Interviewer: The target is a predicted metal-binding, possibly nucleic acid-binding protein from Bacteroidales.

Target sequence: MNCKIGIRGLSNGEHPFHFKVDGSFFEAYESDTVSDAELDINVLITKEPGRMSLDLGITGDVTVKCDRCLADLKIPVDIQVPFSVMFSSYAEDAEEGVSDEVILLDGSSSEIDLGQIIYDYVNLSLPIKKVHPDGECDPEMMEKLKDILK

Starting minibinder: GGGFMSFDELVIKLEEYLYENLGISPSIVDELLEKNNSGMEIVDFLIENGVSEEDILKIFPSPVRRYIRYKLRRRR

Predicted starting complex, target first:
Amino acid sequence: MNCKIGIRGLSNGEHPFHFKVDGSFFEAYESDTVSDAELDINVLITKEPGRMSLDLGITGDVTVKCDRCLADLKIPVDIQVPFSVMFSSYAEDAEEGVSDEVILLDGSSSEIDLGQIIYDYVNLSLPIKKVHPDGECDPEMMEKLKDILK
Amino acid sequence: GGGFMSFDELVIKLEEYLYENLGISPSIVDELLEKNNSGMEIVDFLIENGVSEEDILKIFPSPVRRYIRYKLRRRR
């Protein structure tokens, strides 16, 4: 699983990249929440003189445990985030006048590592209450839980 | 759940903060959560109601800071 994109020597213009993220990615991050995933990562790097942008798209689904019935629950993910890629040792100056998310790299960087960004945005995109829609929980489990709670 | 990210703990903290600081009824918080709002949507709601970055971070874990900073830039 490699979420790094080499940026050394990119010509001006648009550069698309695509890769997949599965459960092993979340296992490597020791996620307590996401047990499996089937995600498509689409990246468009646009390079211009003195400017670089990265459009990140994350689509697919992740698997968690339902907070109500404890059975597996697939949650769809659809995230689109525009980034400005900046090469600066001064984070405060780099973000001035920019409305996009910011990826800050030092001047010697030859790649962009999206791993932590993907992990954080997927987690933030999930509902706070992680439950199946009403009536879609495992009925056998729901019956057992009702007996326990009496 | 682990730590302060358990659903029940998050709901309690969110309800307490909104009532104490914004006068928002716990029943309104319950309505927000019934719609399966994501962490992004809850953070957006807090920002729209004038909650500071530091107060949001008392409710949510610190990785949300970059998302908060992003959303604040877009409001300018």

Designer: All the structures and effects here are computed predictions about the binding interface, not measurements.

Interviewer: What are the binder mutations L10Y and S38F together likely to do to binding?

Designer: Likely diminish it greatly. In the starting design, Leu10 in the first helix rests against the target's Ile128, and Ser38 in a loop lies against the target's Ser125. The mutant has no reliable docked arrangement. Both mutations add an aromatic ring, so crowding is plausible, but their effects can't be separated. The starting design remains the incumbent.

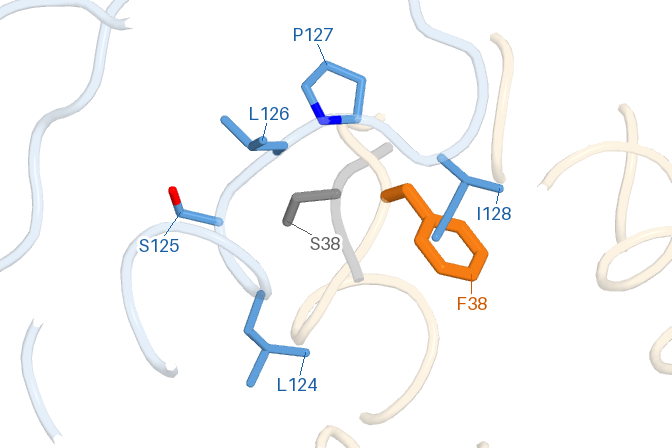
S38F near the target's Leu124 to Ile128, with the mutant laid onto the earlier pose, the old side chain gray, the new one orange and target residues blue. Dashes in these pictures mark polar contacts in a single prediction; the discussion ignores those that don't recur across predictions.

Interviewer: Explain what F7R with L33K does to binding.

Designer: The pair is predicted to impair it severely. Phe7 in the first helix and Leu33 in the second both touch the target's Ile128, and Phe7 also meets its Lys129. The mutant can't be placed on the target with confidence. Positive charges probably make poor neighbours for an isoleucine and a lysine, though either mutation could be responsible. Neither is kept.

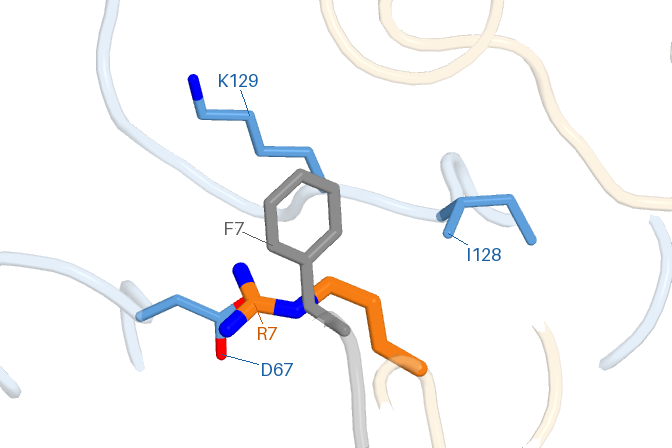
F7R with the target's Asp67, Ile128 and Lys129.

Interviewer: What consequence do V64P and Y70K have for binding?

Designer: Predicted binding becomes much weaker. Both sit in the binder's fifth helix, where Val64 contacts the target's Leu124 and Tyr70 lies across its Val81, Asp100 and Glu101. Again, no dependable pose emerges. Proline can disturb a helix, and lysine lacks tyrosine's flat packing surface, so either might do the damage. The incumbent stays.

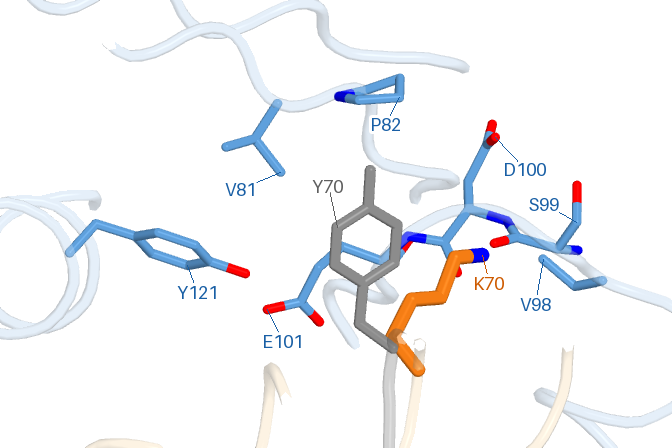
Y70K, laid onto the earlier pose, with target residues including Val81, Asp100, Glu101 and Tyr121.

Interviewer: Does the P63S mutant outperform the incumbent?

Designer: Yes, it's predicted to. Position 63, also in the fifth helix, only grazes the target's Asp120 as either proline or serine, so the local contact doesn't explain the gain. Elsewhere, the binder's Gly2 backbone gains a hydrogen bond to the target's Tyr119, and its Arg73 settles against the target's Glu95, while its Asn36 leaves the target's Pro127. Removing proline's rigid ring may let the binder seat itself a little differently. This mutant becomes the incumbent.

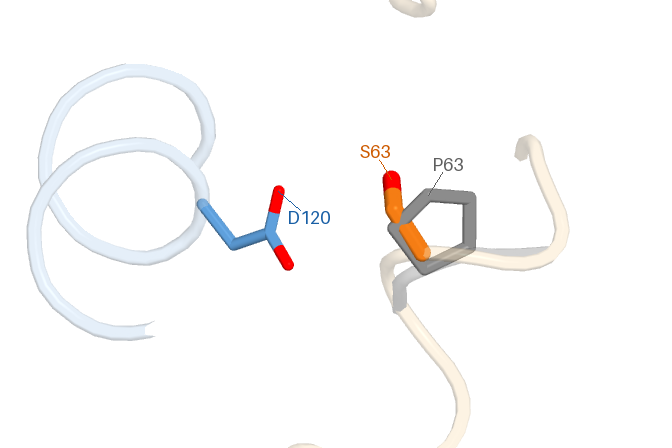
P63S beside the target's Asp120.

Interviewer: Does binding get worse or better with Y70W?

Designer: Better, most likely. Tryptophan keeps tyrosine's contacts with the target's Val81, Asp100 and Glu101, reaches Pro82 and Tyr121 as well, and hydrogen-bonds to the backbone of the target's Ser99. The binder's Ser63 and Arg66 also pack more closely against the target's Asp120 and Glu101, respectively. The broader ring, with its NH donor, seems well suited to a patch that mixes nonpolar and polar groups. Y70W joins P63S in the incumbent.

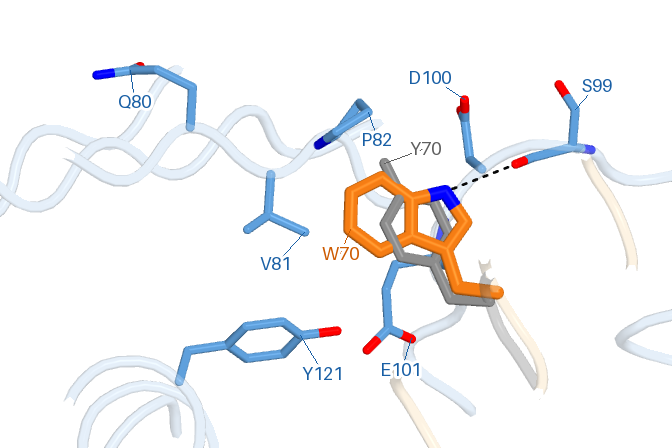
Y70W with target residues including Val81, Pro82, Ser99, Asp100, Glu101 and Tyr121.

Interviewer: What's M40F likely to do to binding?

Designer: Likely diminish it sharply. In the binder's third helix, phenylalanine touches the same target residues as methionine, Tyr121, Leu124 and Ser125, and keeps the backbone hydrogen bond to Leu124. The losses appear nearby: the binder's Arg66 gives up its salt bridge to the target's Glu101, and both it and the binder's Tyr67 come away from Tyr121. A new hydrogen bond from the binder's Ser63 to the target's Asp120 doesn't compensate. I infer that a rigid ring displaces neighbours that flexible methionine accommodates. Met40 stays.

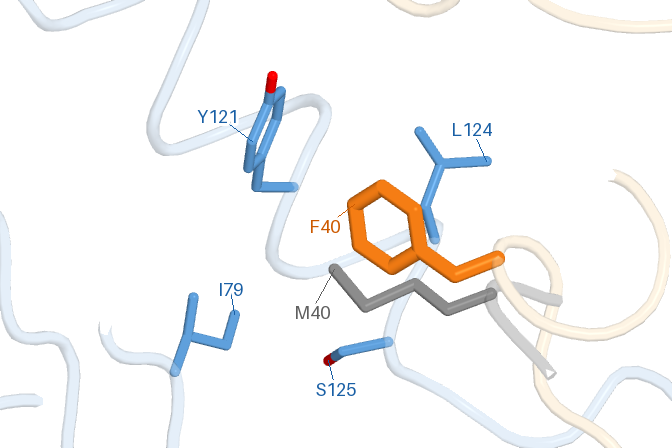
M40F with the target's Ile79, Tyr121, Leu124 and Ser125.

Interviewer: Explain what N37P with R74L does to binding.

Designer: The pair enhances predicted binding. Loop position 37 keeps its backbone hydrogen bond to the target's Ile128, and position 74 in the fifth helix still lies against the target's Ser99. Around them, the binder's Asn36 now contacts the target's Lys129 and hydrogen-bonds to its backbone, while the binder's Ile42 takes over from Leu33 against Ile128. Proline may hold the loop in a useful shape, but this mutant can't apportion the credit. Both mutations enter the incumbent.

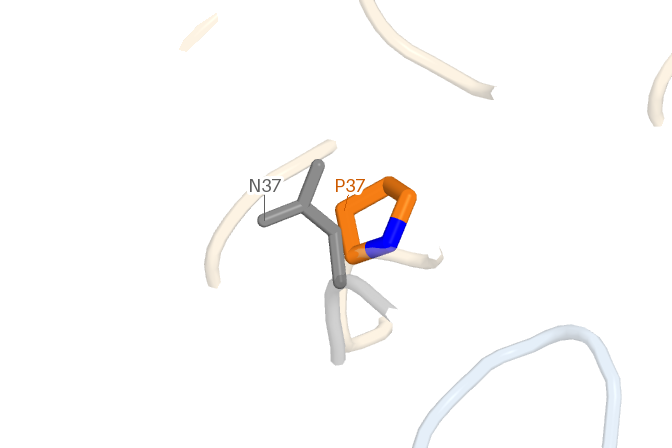
N37P, with no target residue close enough to be drawn.

Interviewer: What consequence does S38L have for binding?

Designer: It's expected to become far weaker. Serine fits against the target's Ser125, whereas leucine leaves the complex without a credible pose. Position 38 lies between the binder's Pro37 and Gly39, which both hydrogen-bond to the target backbone, so there's probably little room for bulk. That would also fit the earlier mutant containing S38F. Serine stays.

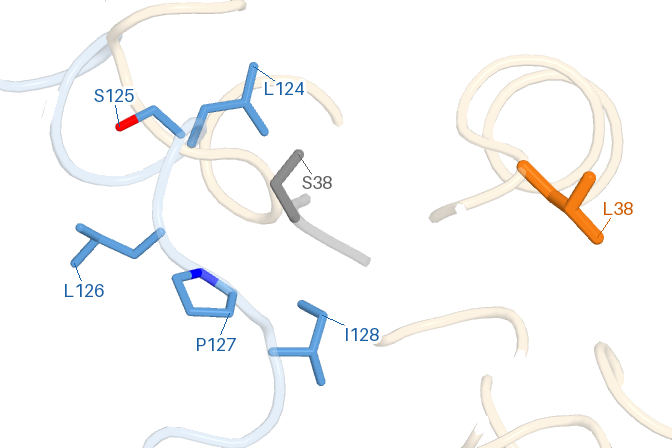
S38L, laid onto the earlier pose, beside the target's Leu124 to Ile128.

Interviewer: Does the S38T mutant outperform the incumbent?

Designer: No, they're predicted to perform alike. Threonine keeps the contact with the target's Ser125 and extends to its Leu126 and Pro127, with no clear benefit. The site apparently accepts a small hydroxyl-bearing side chain with an extra methyl group, though not leucine. The incumbent keeps Ser38.

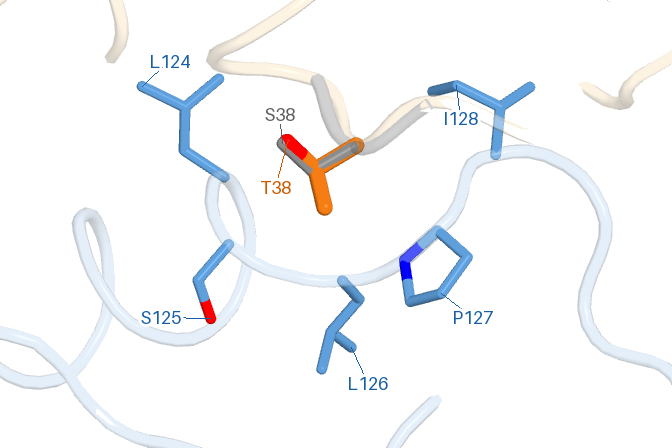
S38T alongside the target's Leu124, Ser125, Leu126, Pro127 and Ile128.

Interviewer: Does binding get worse or better with G3N?

Designer: Most likely neither. Gly3, in the loop at the binder's N-terminus, just brushes the target's Asp32, and asparagine makes no lasting contact with the target. There seems to be little to lose here, and the mutation isn't adopted.

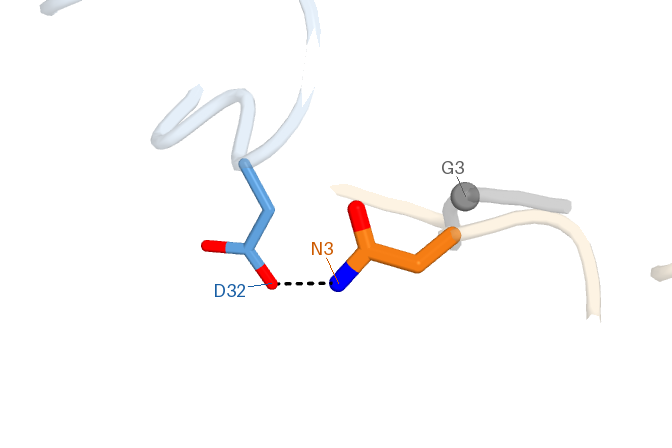
G3N with the target's Asp32.

Interviewer: What's L74K likely to do to binding?

Designer: Likely nothing. Lysine lies against the target's Ser99, as leucine does and the original arginine did. The binder's Trp70 picks up contact with the target's Tyr121 in this model, without changing the outcome. Position 74 looks indifferent to positive charge, which hints that N37P mattered more in the earlier pair, without proving it. Leu74 stays.

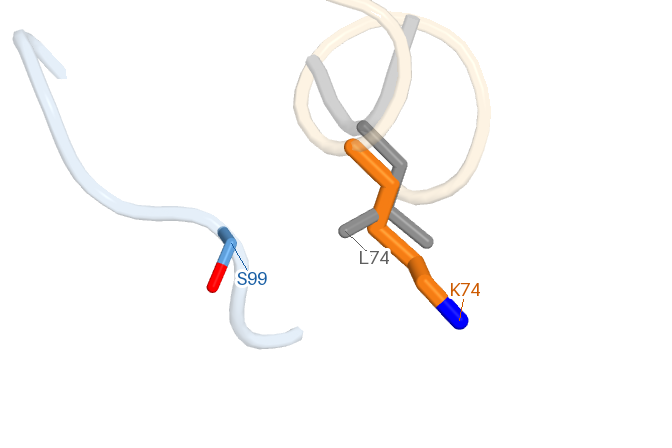
L74K next to the target's Ser99.

Interviewer: Explain what F7V does to binding.

Designer: It leaves predicted binding about the same. Valine still reaches the target's Ile128 and Lys129, so a smaller nonpolar side chain appears sufficient. If position 7 contributed to the loss with F7R and L33K, arginine itself is a likelier cause than the missing ring. The incumbent retains Phe7.

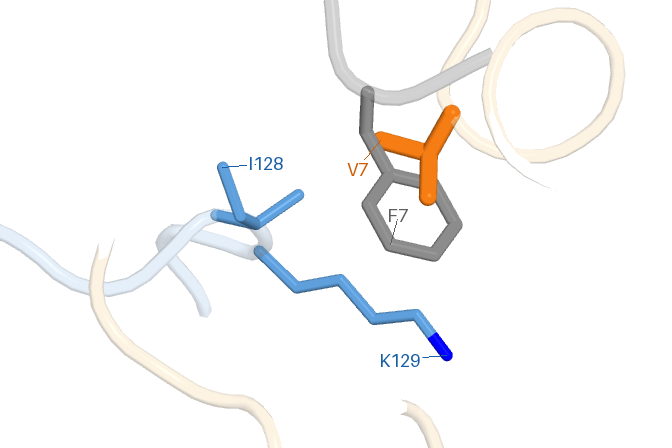
F7V with the target's Ile128 and Lys129.

Interviewer: What consequence do I42Y and Y67I have for binding?

Designer: It becomes much weaker in the prediction. Tyrosine at 42, in the third helix, still meets the target's Ile128. In the fifth helix, Tyr67 spans the target's Tyr121 and Leu124, but isoleucine reaches only Tyr121. The binder's Met40, Ser63 and Arg66 also lose their respective contacts with the target's Ser125, Asp120 and Val102 backbone. A shorter side chain at 67 could loosen the packing, or a larger one at 42 could shift the binder. The pair doesn't tell us which, and both are dropped.

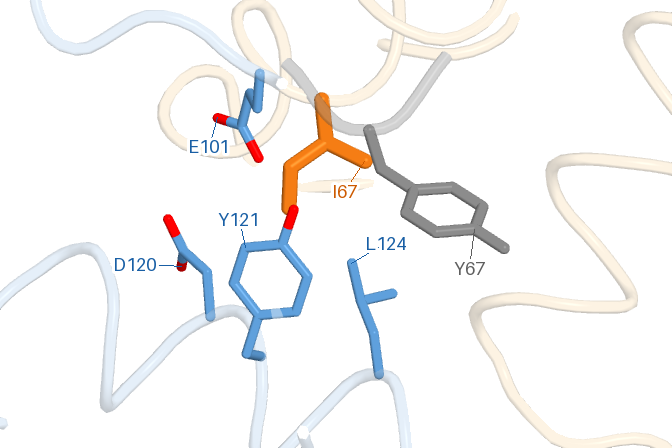
Y67I with the target's Glu101, Asp120, Tyr121 and Leu124.

Interviewer: Does the N36I mutant outperform the incumbent?

Designer: No, it's predicted to underperform. In the binder's loop, Asn36 both touches the target's Lys129 and hydrogen-bonds to its backbone. Isoleucine preserves the packing, but its hydrocarbon side chain can't make that bond, which probably accounts for the decline. Asn36 stays.

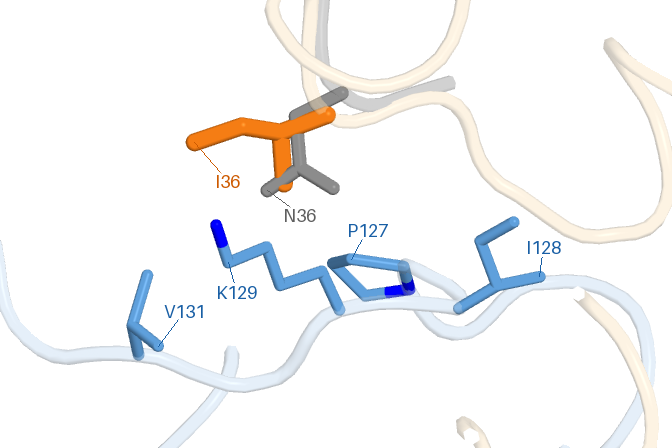
N36I near the target's Pro127, Ile128, Lys129 and Val131.

Interviewer: Does binding get worse or better with L74N?

Designer: Most likely neither. Asparagine stays against the target's Ser99 and adds a hydrogen bond to its backbone. Near the binder's tip, such a bond may merely replace one with water. With leucine, lysine and asparagine all comparable, the position seems permissive, and the incumbent is unchanged.

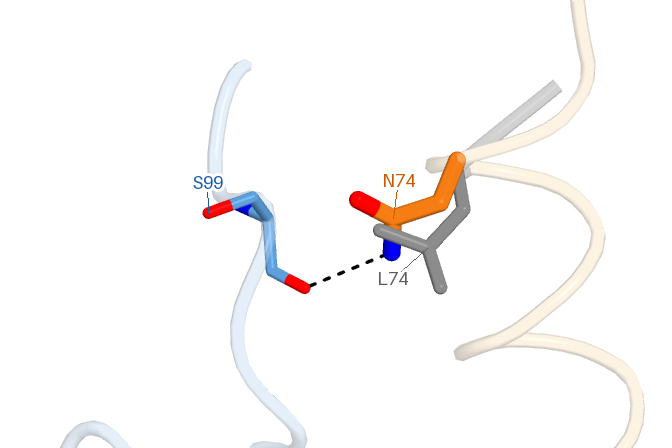
L74N beside the target's Ser99.

Interviewer: What's R66E likely to do to binding?

Designer: Likely diminish it drastically. From the fifth helix, Arg66 forms a salt bridge with the target's Glu101, hydrogen-bonds to its Val102 backbone, and lies along Glu101, Ile117 and Tyr121. Glutamate loses all of that and puts a negative charge close to Glu101. The binder's Arg73 also loses its packing against the target's Glu95. Repulsion probably compounds the lost contacts, and Arg66 stays.

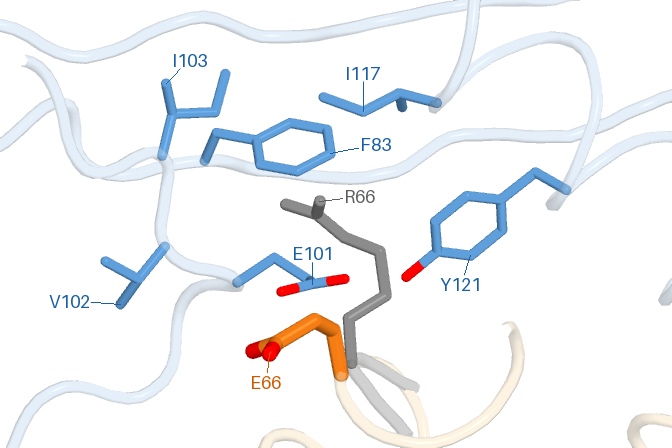
R66E with target residues including Glu101, Val102, Ile117 and Tyr121.

Interviewer: Explain what R66F does to binding.

Designer: It impairs predicted binding, though less than glutamate does. The ring finds nonpolar partners in the target's Phe83, Val102, Ile103 and Ile117, but can't supply arginine's salt bridge or hydrogen bond. The binder gains contacts with the target's Ile79 and Asp120, yet its Tyr67 leaves the target's Leu124, and its Trp70 loses the target's Asp100 and the bond to Ser99. Nonpolar packing seems only a partial substitute for arginine, which is retained.

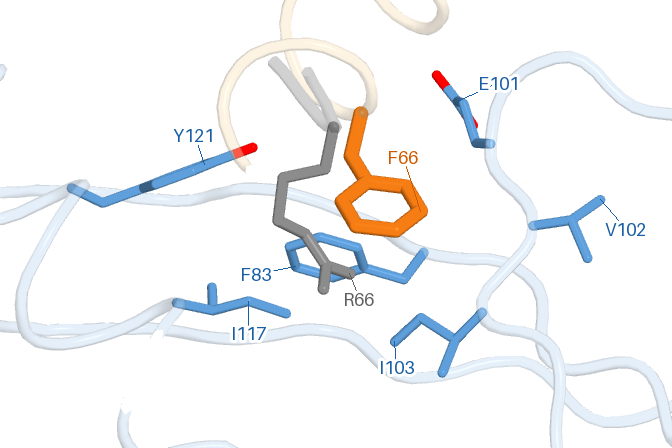
R66F, with the old binder laid onto the new pose, among target residues including Phe83, Glu101, Val102, Ile103 and Ile117.

Interviewer: What consequence does F4L have for binding?

Designer: None is predicted. Neither phenylalanine nor leucine at this position in the N-terminal loop stays in contact with the target, so the swap presumably leaves the interface alone. Phe4 remains.

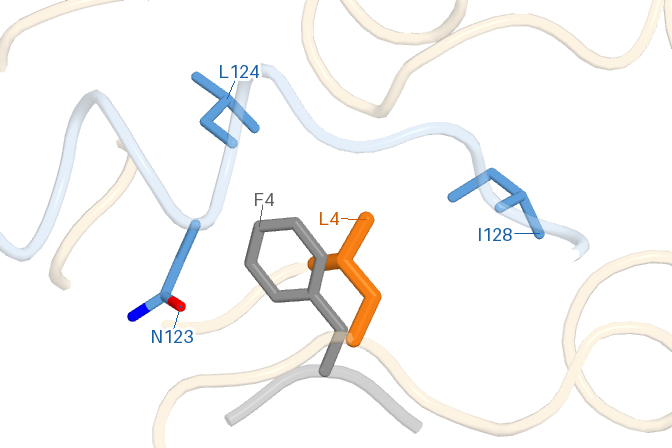
F4L with the target's Asn123, Leu124 and Ile128.

Interviewer: Which design is best overall?

Designer: The incumbent carrying N37P, P63S, Y70W and R74L. It's predicted to bind far better than the starting design, and its modelled interface is confident.

Final sequence: GGGFMSFDELVIKLEEYLYENLGISPSIVDELLEKNPSGMEIVDFLIENGVSEEDILKIFPSSVRRYIRWKLRLRR

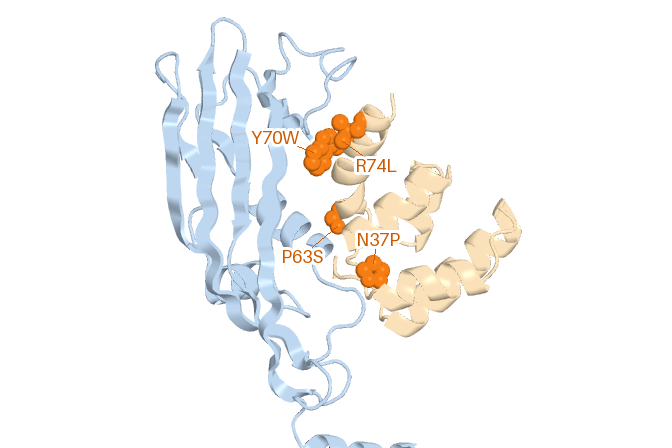
The whole final complex, with the target pale blue, the binder pale orange and the side chains that differ from the start as orange spheres.

Interviewer: What does this target want from a binder?

Designer: The predictions favor a close fit along the target's Leu124 to Lys129. Binder positions 37, 39 and 40 pair with that stretch through backbone hydrogen bonds, and Asn36 adds a bond that isoleucine can't. Position 38 does best small, as serine or threonine, and position 40 prefers methionine to phenylalanine. Nonpolar side chains at binder positions 7, 10 and 42 cover the target's Ile128.

They also favor a helix with serine over proline at 63, arginine at 66 facing the target's Glu101, and tryptophan at 70 spreading over its Val81 and Pro82. The binder's Val64 and Tyr67 cover the target's Leu124, and its Arg73 pairs with the target's Glu95, though their individual worth isn't established. Binder positions 3, 4 and 74 appear tolerant.

The changes to avoid are bulk at 38, a rigid ring at 40, loss of the hydrogen bond at 36, and loss of arginine at 66, especially to a negative charge.